Student: The target is an NAD(P)H-dependent FMN reductase from the Terrabacteria group, possibly just one domain of it: MTEADRRPLLQIIVASTRPGRVGEPIARWFAEYAREHDAFEVEIVDLADVDLPMFAEPEHPRLGRYTLDSTKAFSATVARADAFAIVHPEYNHSYNAALKNALDHLNQEWAGKPVALLGYGGVAAGARATEALLPVLLALRMVPVPATVPIPFAAQKVSGEGEARTFTPAPETEAGAKAALDGIAGWLSTLGLRGHR

The starting design is an 80-residue minibinder: SDEEVDRILRNPEEFERFLERFFEAVVEASGGDPEFAREFVELIARRGRRLSRSGNLEEYAEYVELVVDQVEFFREMARR

Modelled complex:
């Protein structure tokens, strides 16, 4: 298979790290949905597993001069992606600290790549967190896909226990997910990102 | 550029003219997809208009700087 034949790599970031987070079953559902979309190779990047330390690089990430093994490993992981989707909660009217820390760790690895936002929560569906992310993503030169995927009342849509938990999307959530994936695919194909990743 | 940012900050109509140039840059970067460009620019514009109306001039100025930088980045991407 030539490089031109490879499907772009979509990384789905699970932003919440706390035990019992519903973002994990949501991300598993979205990963399967994205694989069925058939435009992407799909990988879950679970920040609970990545386990980044609080950002402590001595130089600004824009320079690409990382010193810590954890940063270098995360850089190598993120650099492989062609696109991102972030499954994120709303904590205290904003997005969660683990997500900000991950975004702050790197710079050029994010640049030019489309990112879809799947915000979840109660009635607000994580909307304030989604809004607060916009300037952060722009500062990293990412391309926020306009078709967001708000997931209201997310906890009520997760059933089962432990690792067997499943998320059951509403029809609107599935429609949003399709639109977000179409937006990512369209951005990648029309830019002619012709193997220069 | 600093000049473009200054122009926008002096006159709200310049933000709307800038959004037209932004739209053109996004269409070019996306390979001629005006629907995506319209939606993307509206996403960006919504926040900018809200900040402009809020009276928080420092936050508005910082946002305008981010958006102007994004346009230049898209123009660079389109030239590839």

Where do they meet?

Tutor: The target offers a largely hydrophobic surface, including helical L134, P135, L138 and W187 and the loop from V143 to P146, with charges at E131 and R141. The binder covers it mainly with helices 3 and 4. Residues numbered above 100 here are the target's, and the rest are the binder's. All the structures and outcomes we discuss are computed predictions, untested by experiment.

Student: What does A29→L do in the binder's helix 2?

Tutor: It is predicted to improve binding, and this variant becomes the incumbent. Alanine only grazes the target's W187, T190 and L191. Leucine rests against W187, and a backbone hydrogen bond to T190 shifts from S30 to L29. Fuller coverage of the tryptophan may be the benefit.

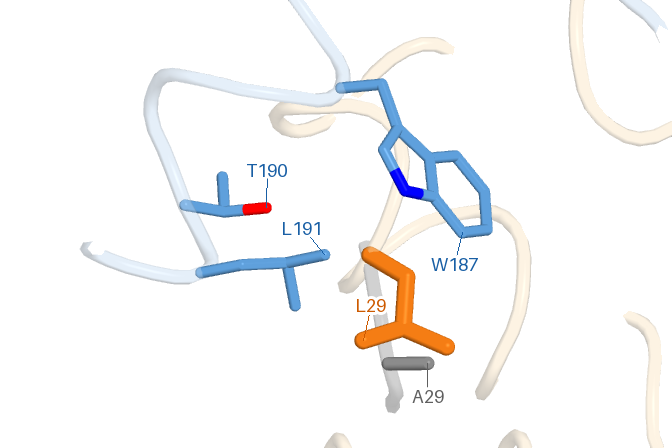
A29→L beside the target's W187, T190 and L191, with the old side chain gray, the new one orange and target residues blue. Here and below, any dashes link polar atoms that lie close in one sampled model; the text goes by what most predictions agree on, which may be fewer bonds.

Student: And S30→F with G31→H?

Tutor: That variant is a poorer predicted binder than the incumbent. F30 keeps serine's contact with W187 and adds T190, but H31 loses glycine's faint contacts, and L29's hydrogen bond disappears. The loop may need glycine's flexibility, though either edit could be responsible.

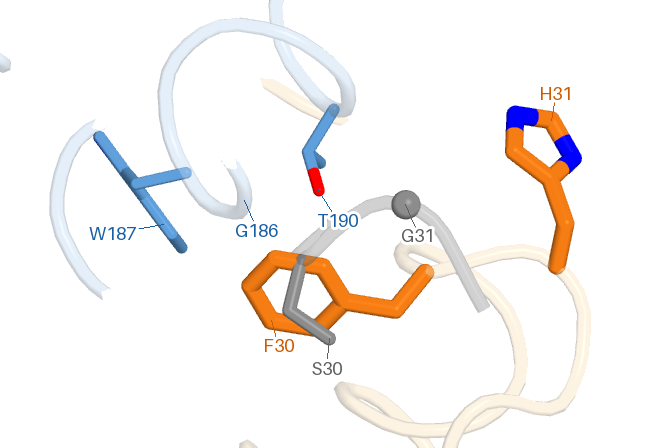
S30→F and G31→H near the target's G186, W187 and T190, with the old binder laid onto the new pose.

Student: What about R47→W in helix 3?

Tutor: It is predicted to impair binding severely. R47 forms a salt bridge with the target's E131, hydrogen-bonds to its backbone and lies along L134 and P135. With tryptophan, the binder cannot be placed reliably. A rigid, neutral ring presumably cannot replace a flexible chain with a charged tip.

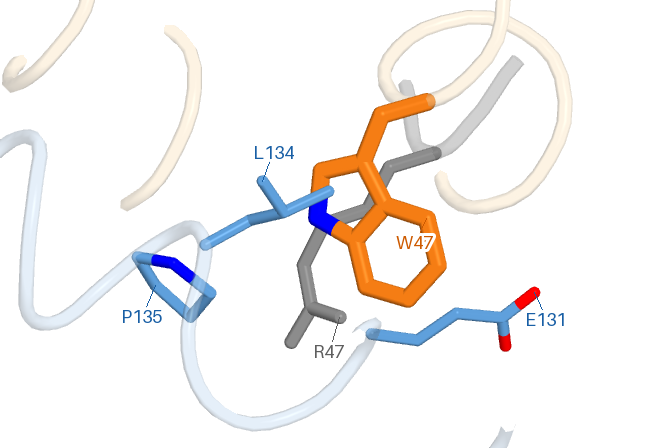
R47→W with the target's E131, L134 and P135.

Student: How do F40→Y, R50→Q and D69→G fare together?

Tutor: They make a poorer predicted binder. Y40 adds V143 to the ring's contacts with P144 and P146. However, Q50 gives up the salt bridge to E131, G69 gives up the one to R141, and R47's bridge goes too. Lost charge pairing is a plausible cause.

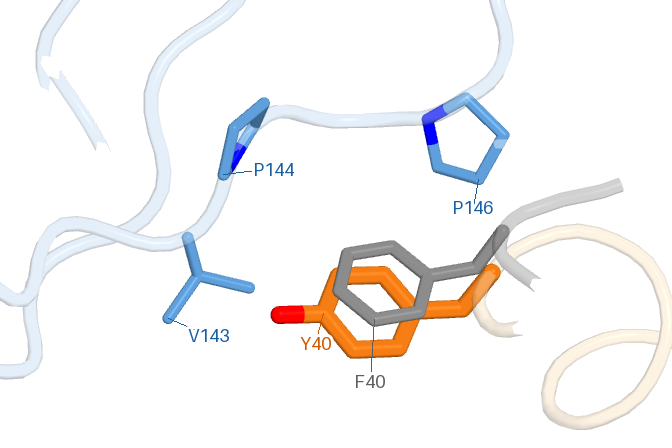
F40→Y with the target's V143, P144 and P146.

Student: And F40→Y alone?

Tutor: Predicted binding is about unchanged, so the incumbent keeps F40. Tyrosine again adds V143, while F36 and Q70 shed some contacts. Since the hydroxyl is tolerated, the previous setback probably comes from R50→Q, D69→G or both.

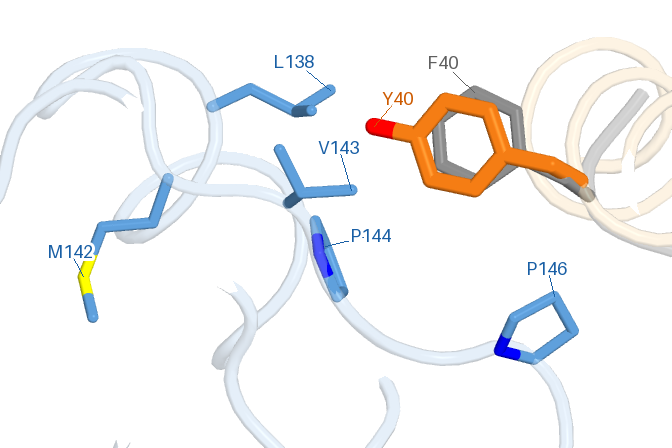
F40→Y among the target's L138, M142, V143, P144 and P146.

Student: What happens with L29→A and E39→L?

Tutor: The pair is predicted to impair binding. Position 39 touches the target's P146 as either residue, while alanine loses leucine's close contact with W187 and the hydrogen bond to T190. Undoing the earlier gain may be explanation enough, and the effect of E39→L remains unclear.

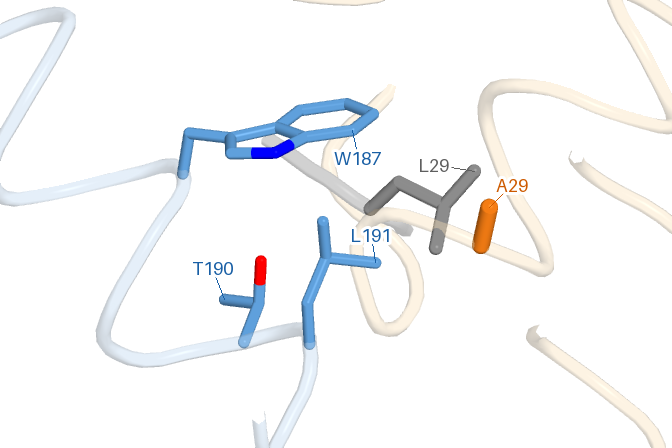
L29→A near the target's W187, T190 and L191.

Student: What of F36→K, E39→Q and L66→M?

Tutor: This is a far poorer predicted binder, with no dependable bound arrangement. In the incumbent, F36 nestles among the target's V145, P146, G183 and W187, E39 meets P146, and L66 meets P135 and A139. Putting a charged lysine into that hydrophobic patch is a likely problem, but no variant isolates it.

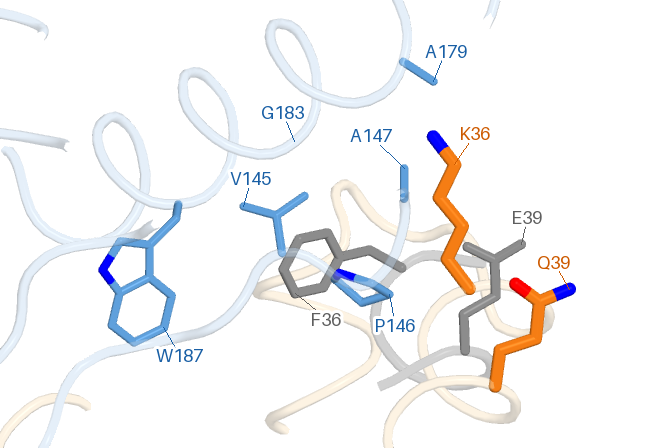
F36→K and E39→Q with target residues including V145, P146, G183 and W187.

Student: Suppose F40→Y comes with L43→F?

Tutor: The result is a better predicted binder, and both edits join L29 in the incumbent. L43 reaches only the target's L134, whereas F43 spans L134, P144 and P146. Y40 now meets V143, P146 and W187, although L29 loses W187 and its hydrogen bond. Because F40→Y alone changes little, the gain likely comes from F43 bridging helix and loop, perhaps with help from tyrosine.

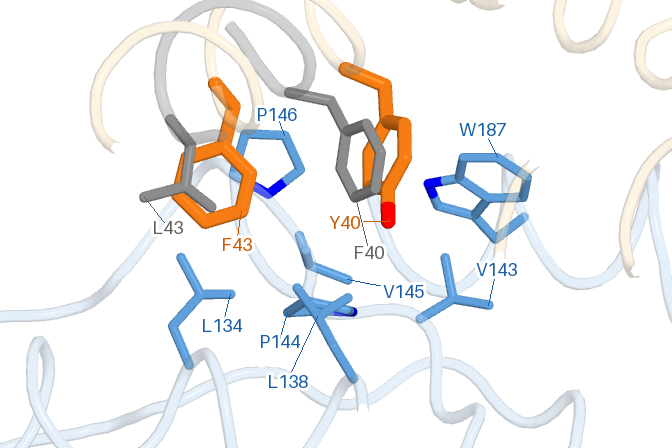
F40→Y and L43→F with target residues including L134, V143, P144, P146 and W187.

Student: How about F43→N with R47→Q?

Tutor: Together they are predicted to impair binding greatly. N43 merely brushes L134 and loses both loop prolines. Q47 stays near E131 but makes neither the salt bridge nor the hydrogen bond. These shorter, neutral amides seem to sacrifice both hydrophobic coverage and charge pairing, though their shares cannot be separated.

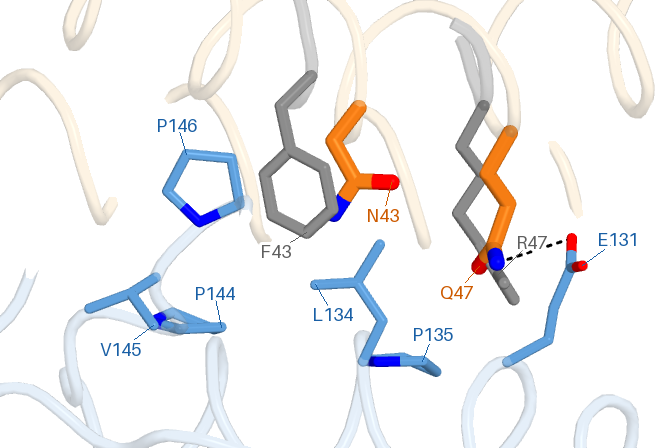
R47→Q and F43→N with target residues including E131, L134, P135, P144 and P146.

Student: And P34→E, L57→R and V67→L?

Tutor: They are predicted to improve binding, and all three pass into the incumbent. Positions 34 and 57 have no lasting contact with the target before or after, and L67 gains only a glancing touch on L138. The contacts do not explain this gain, and no single edit can take the credit.

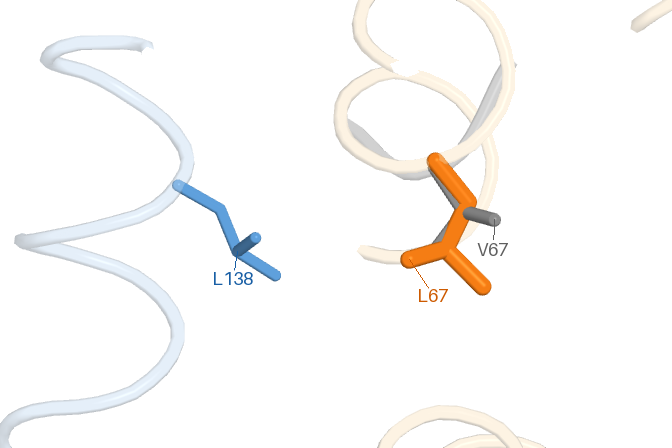
V67→L beside the target's L138.

Student: What does F43→V do?

Tutor: It gives a much poorer predicted binder. Valine keeps the target's P146 but loses L134 and P144, and Y40 slips off W187. Being hydrophobic is apparently not enough here: the side chain also needs the reach to get to L134, as leucine and phenylalanine do.

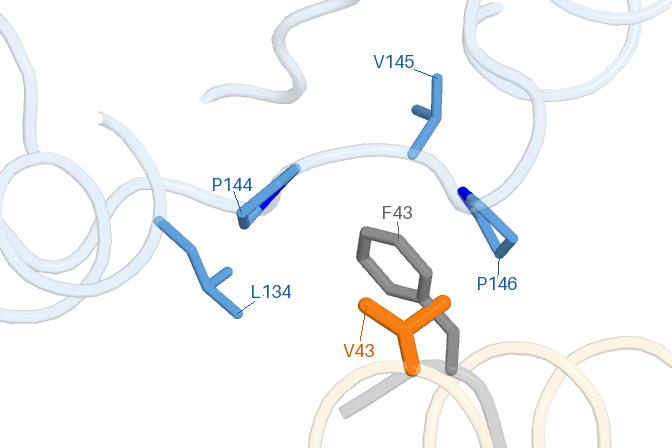
F43→V with the target's L134, P144, V145 and P146.

Student: What about E4→L with M77→V?

Tutor: Predicted binding stays about level, and the incumbent stands. Position 4, in helix 1, does not engage the target in either form. Valine at 77, in helix 4, preserves methionine's hydrophobic contact with L191.

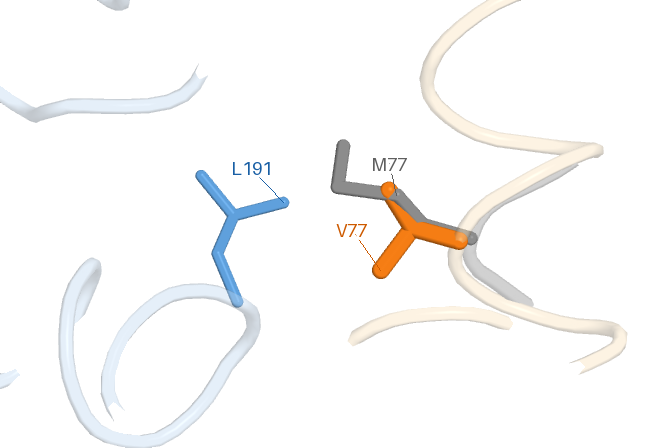
M77→V next to the target's L191.

Student: And E4→L with A45→G and E65→R?

Tutor: There is no appreciable change in predicted binding, so none is kept. Neither the old nor the new residues hold a contact with the target, which may be why even the charge reversal at 65 goes unnoticed.

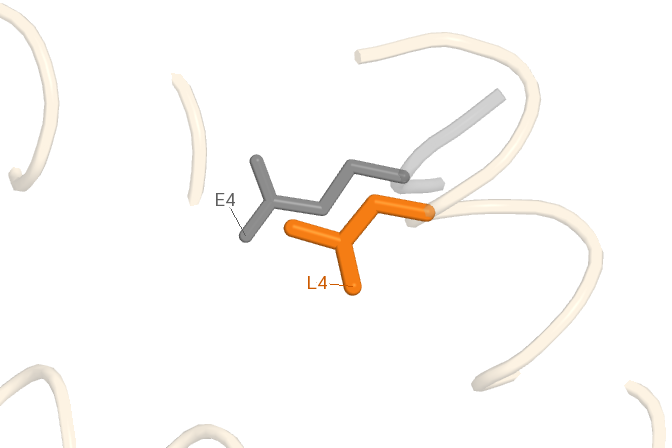
E4→L, with no target residue close enough to be drawn.

Student: How does M77→V do by itself?

Tutor: As a predicted binder it roughly matches the incumbent, which retains M77. Both side chains touch L191, suggesting that a smaller hydrophobic residue suffices there. An added contact between the binder's V26 and W187 brings no evident benefit.

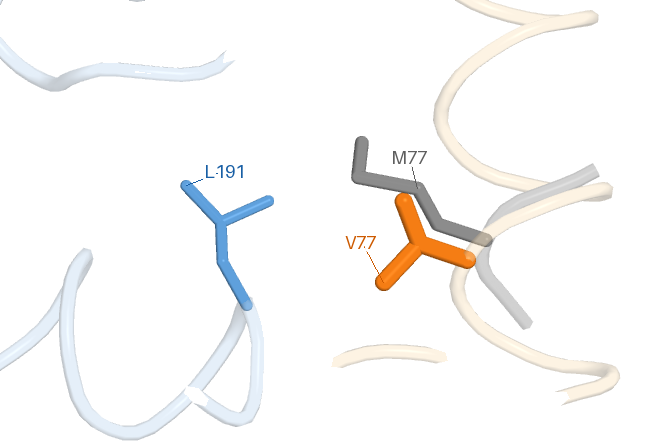
M77→V with the target's L191.

Student: And Y40→S?

Tutor: That edit is predicted to impair binding sharply. Serine still touches W187 but loses V143 and P146, while E39 leaves P146 and R47 leaves L134. Given that phenylalanine and tyrosine perform alike in the earlier comparison, the large ring probably matters much more than a hydroxyl.

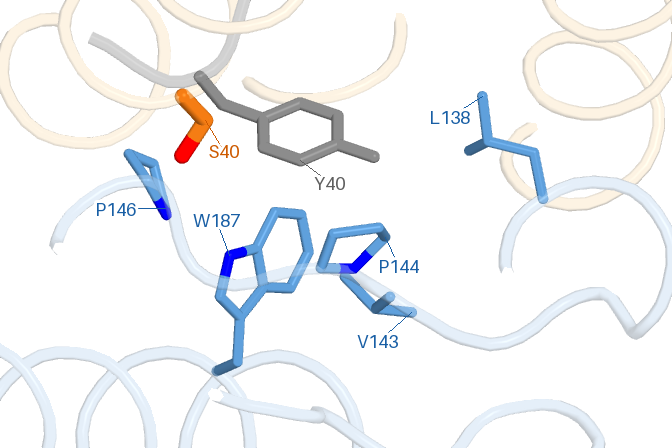
Y40→S among the target's L138, V143, P144, P146 and W187.

Student: Which design comes out best overall?

Tutor: The incumbent carrying A29→L, P34→E, F40→Y, L43→F, L57→R and V67→L. It is a far better predicted binder than the starting design, and its interface is modelled with confidence.

Its sequence is: SDEEVDRILRNPEEFERFLERFFEAVVELSGGDEEFAREYVEFIARRGRRLSRSGNREEYAEYVELLVDQVEFFREMARR

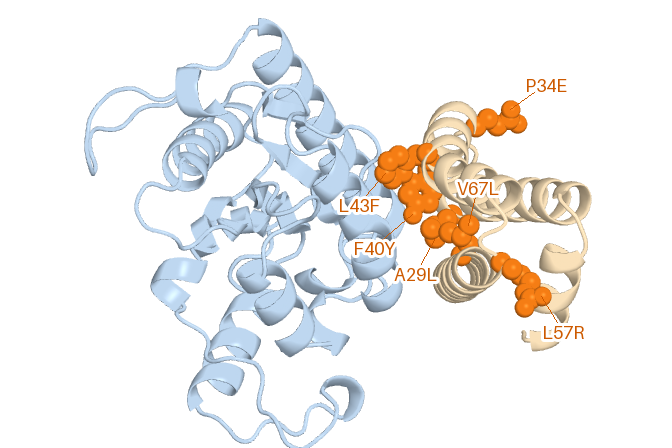
The whole final complex, with the target pale blue, the binder pale orange and side chains that differ from the start as orange spheres.

Student: So what does this target want from a binder?

Tutor: The predictions favor large aromatic side chains on helix 3: tyrosine or phenylalanine at 40 over the target's V143 to P146 loop, and phenylalanine at 43 linking that loop to L134. Beside them they favor arginine at 47, paired with E131. Single edits support all three positions, as well as leucine over alanine at 29.

Combined edits suggest, less firmly, keeping F36 against W187, glycine in the loop at 31, and the salt bridges from R50 to E131 and D69 to R141. On helix 4, L66, F73 and F74 supply nonpolar contacts and Q70 hydrogen-bonds to the backbone of M142, though none is probed alone. Position 77 accepts methionine or valine. The changes to avoid, according to the predictions, are small side chains at 40 or 43, replacing the arginine at 47 and, probably, a charge at 36.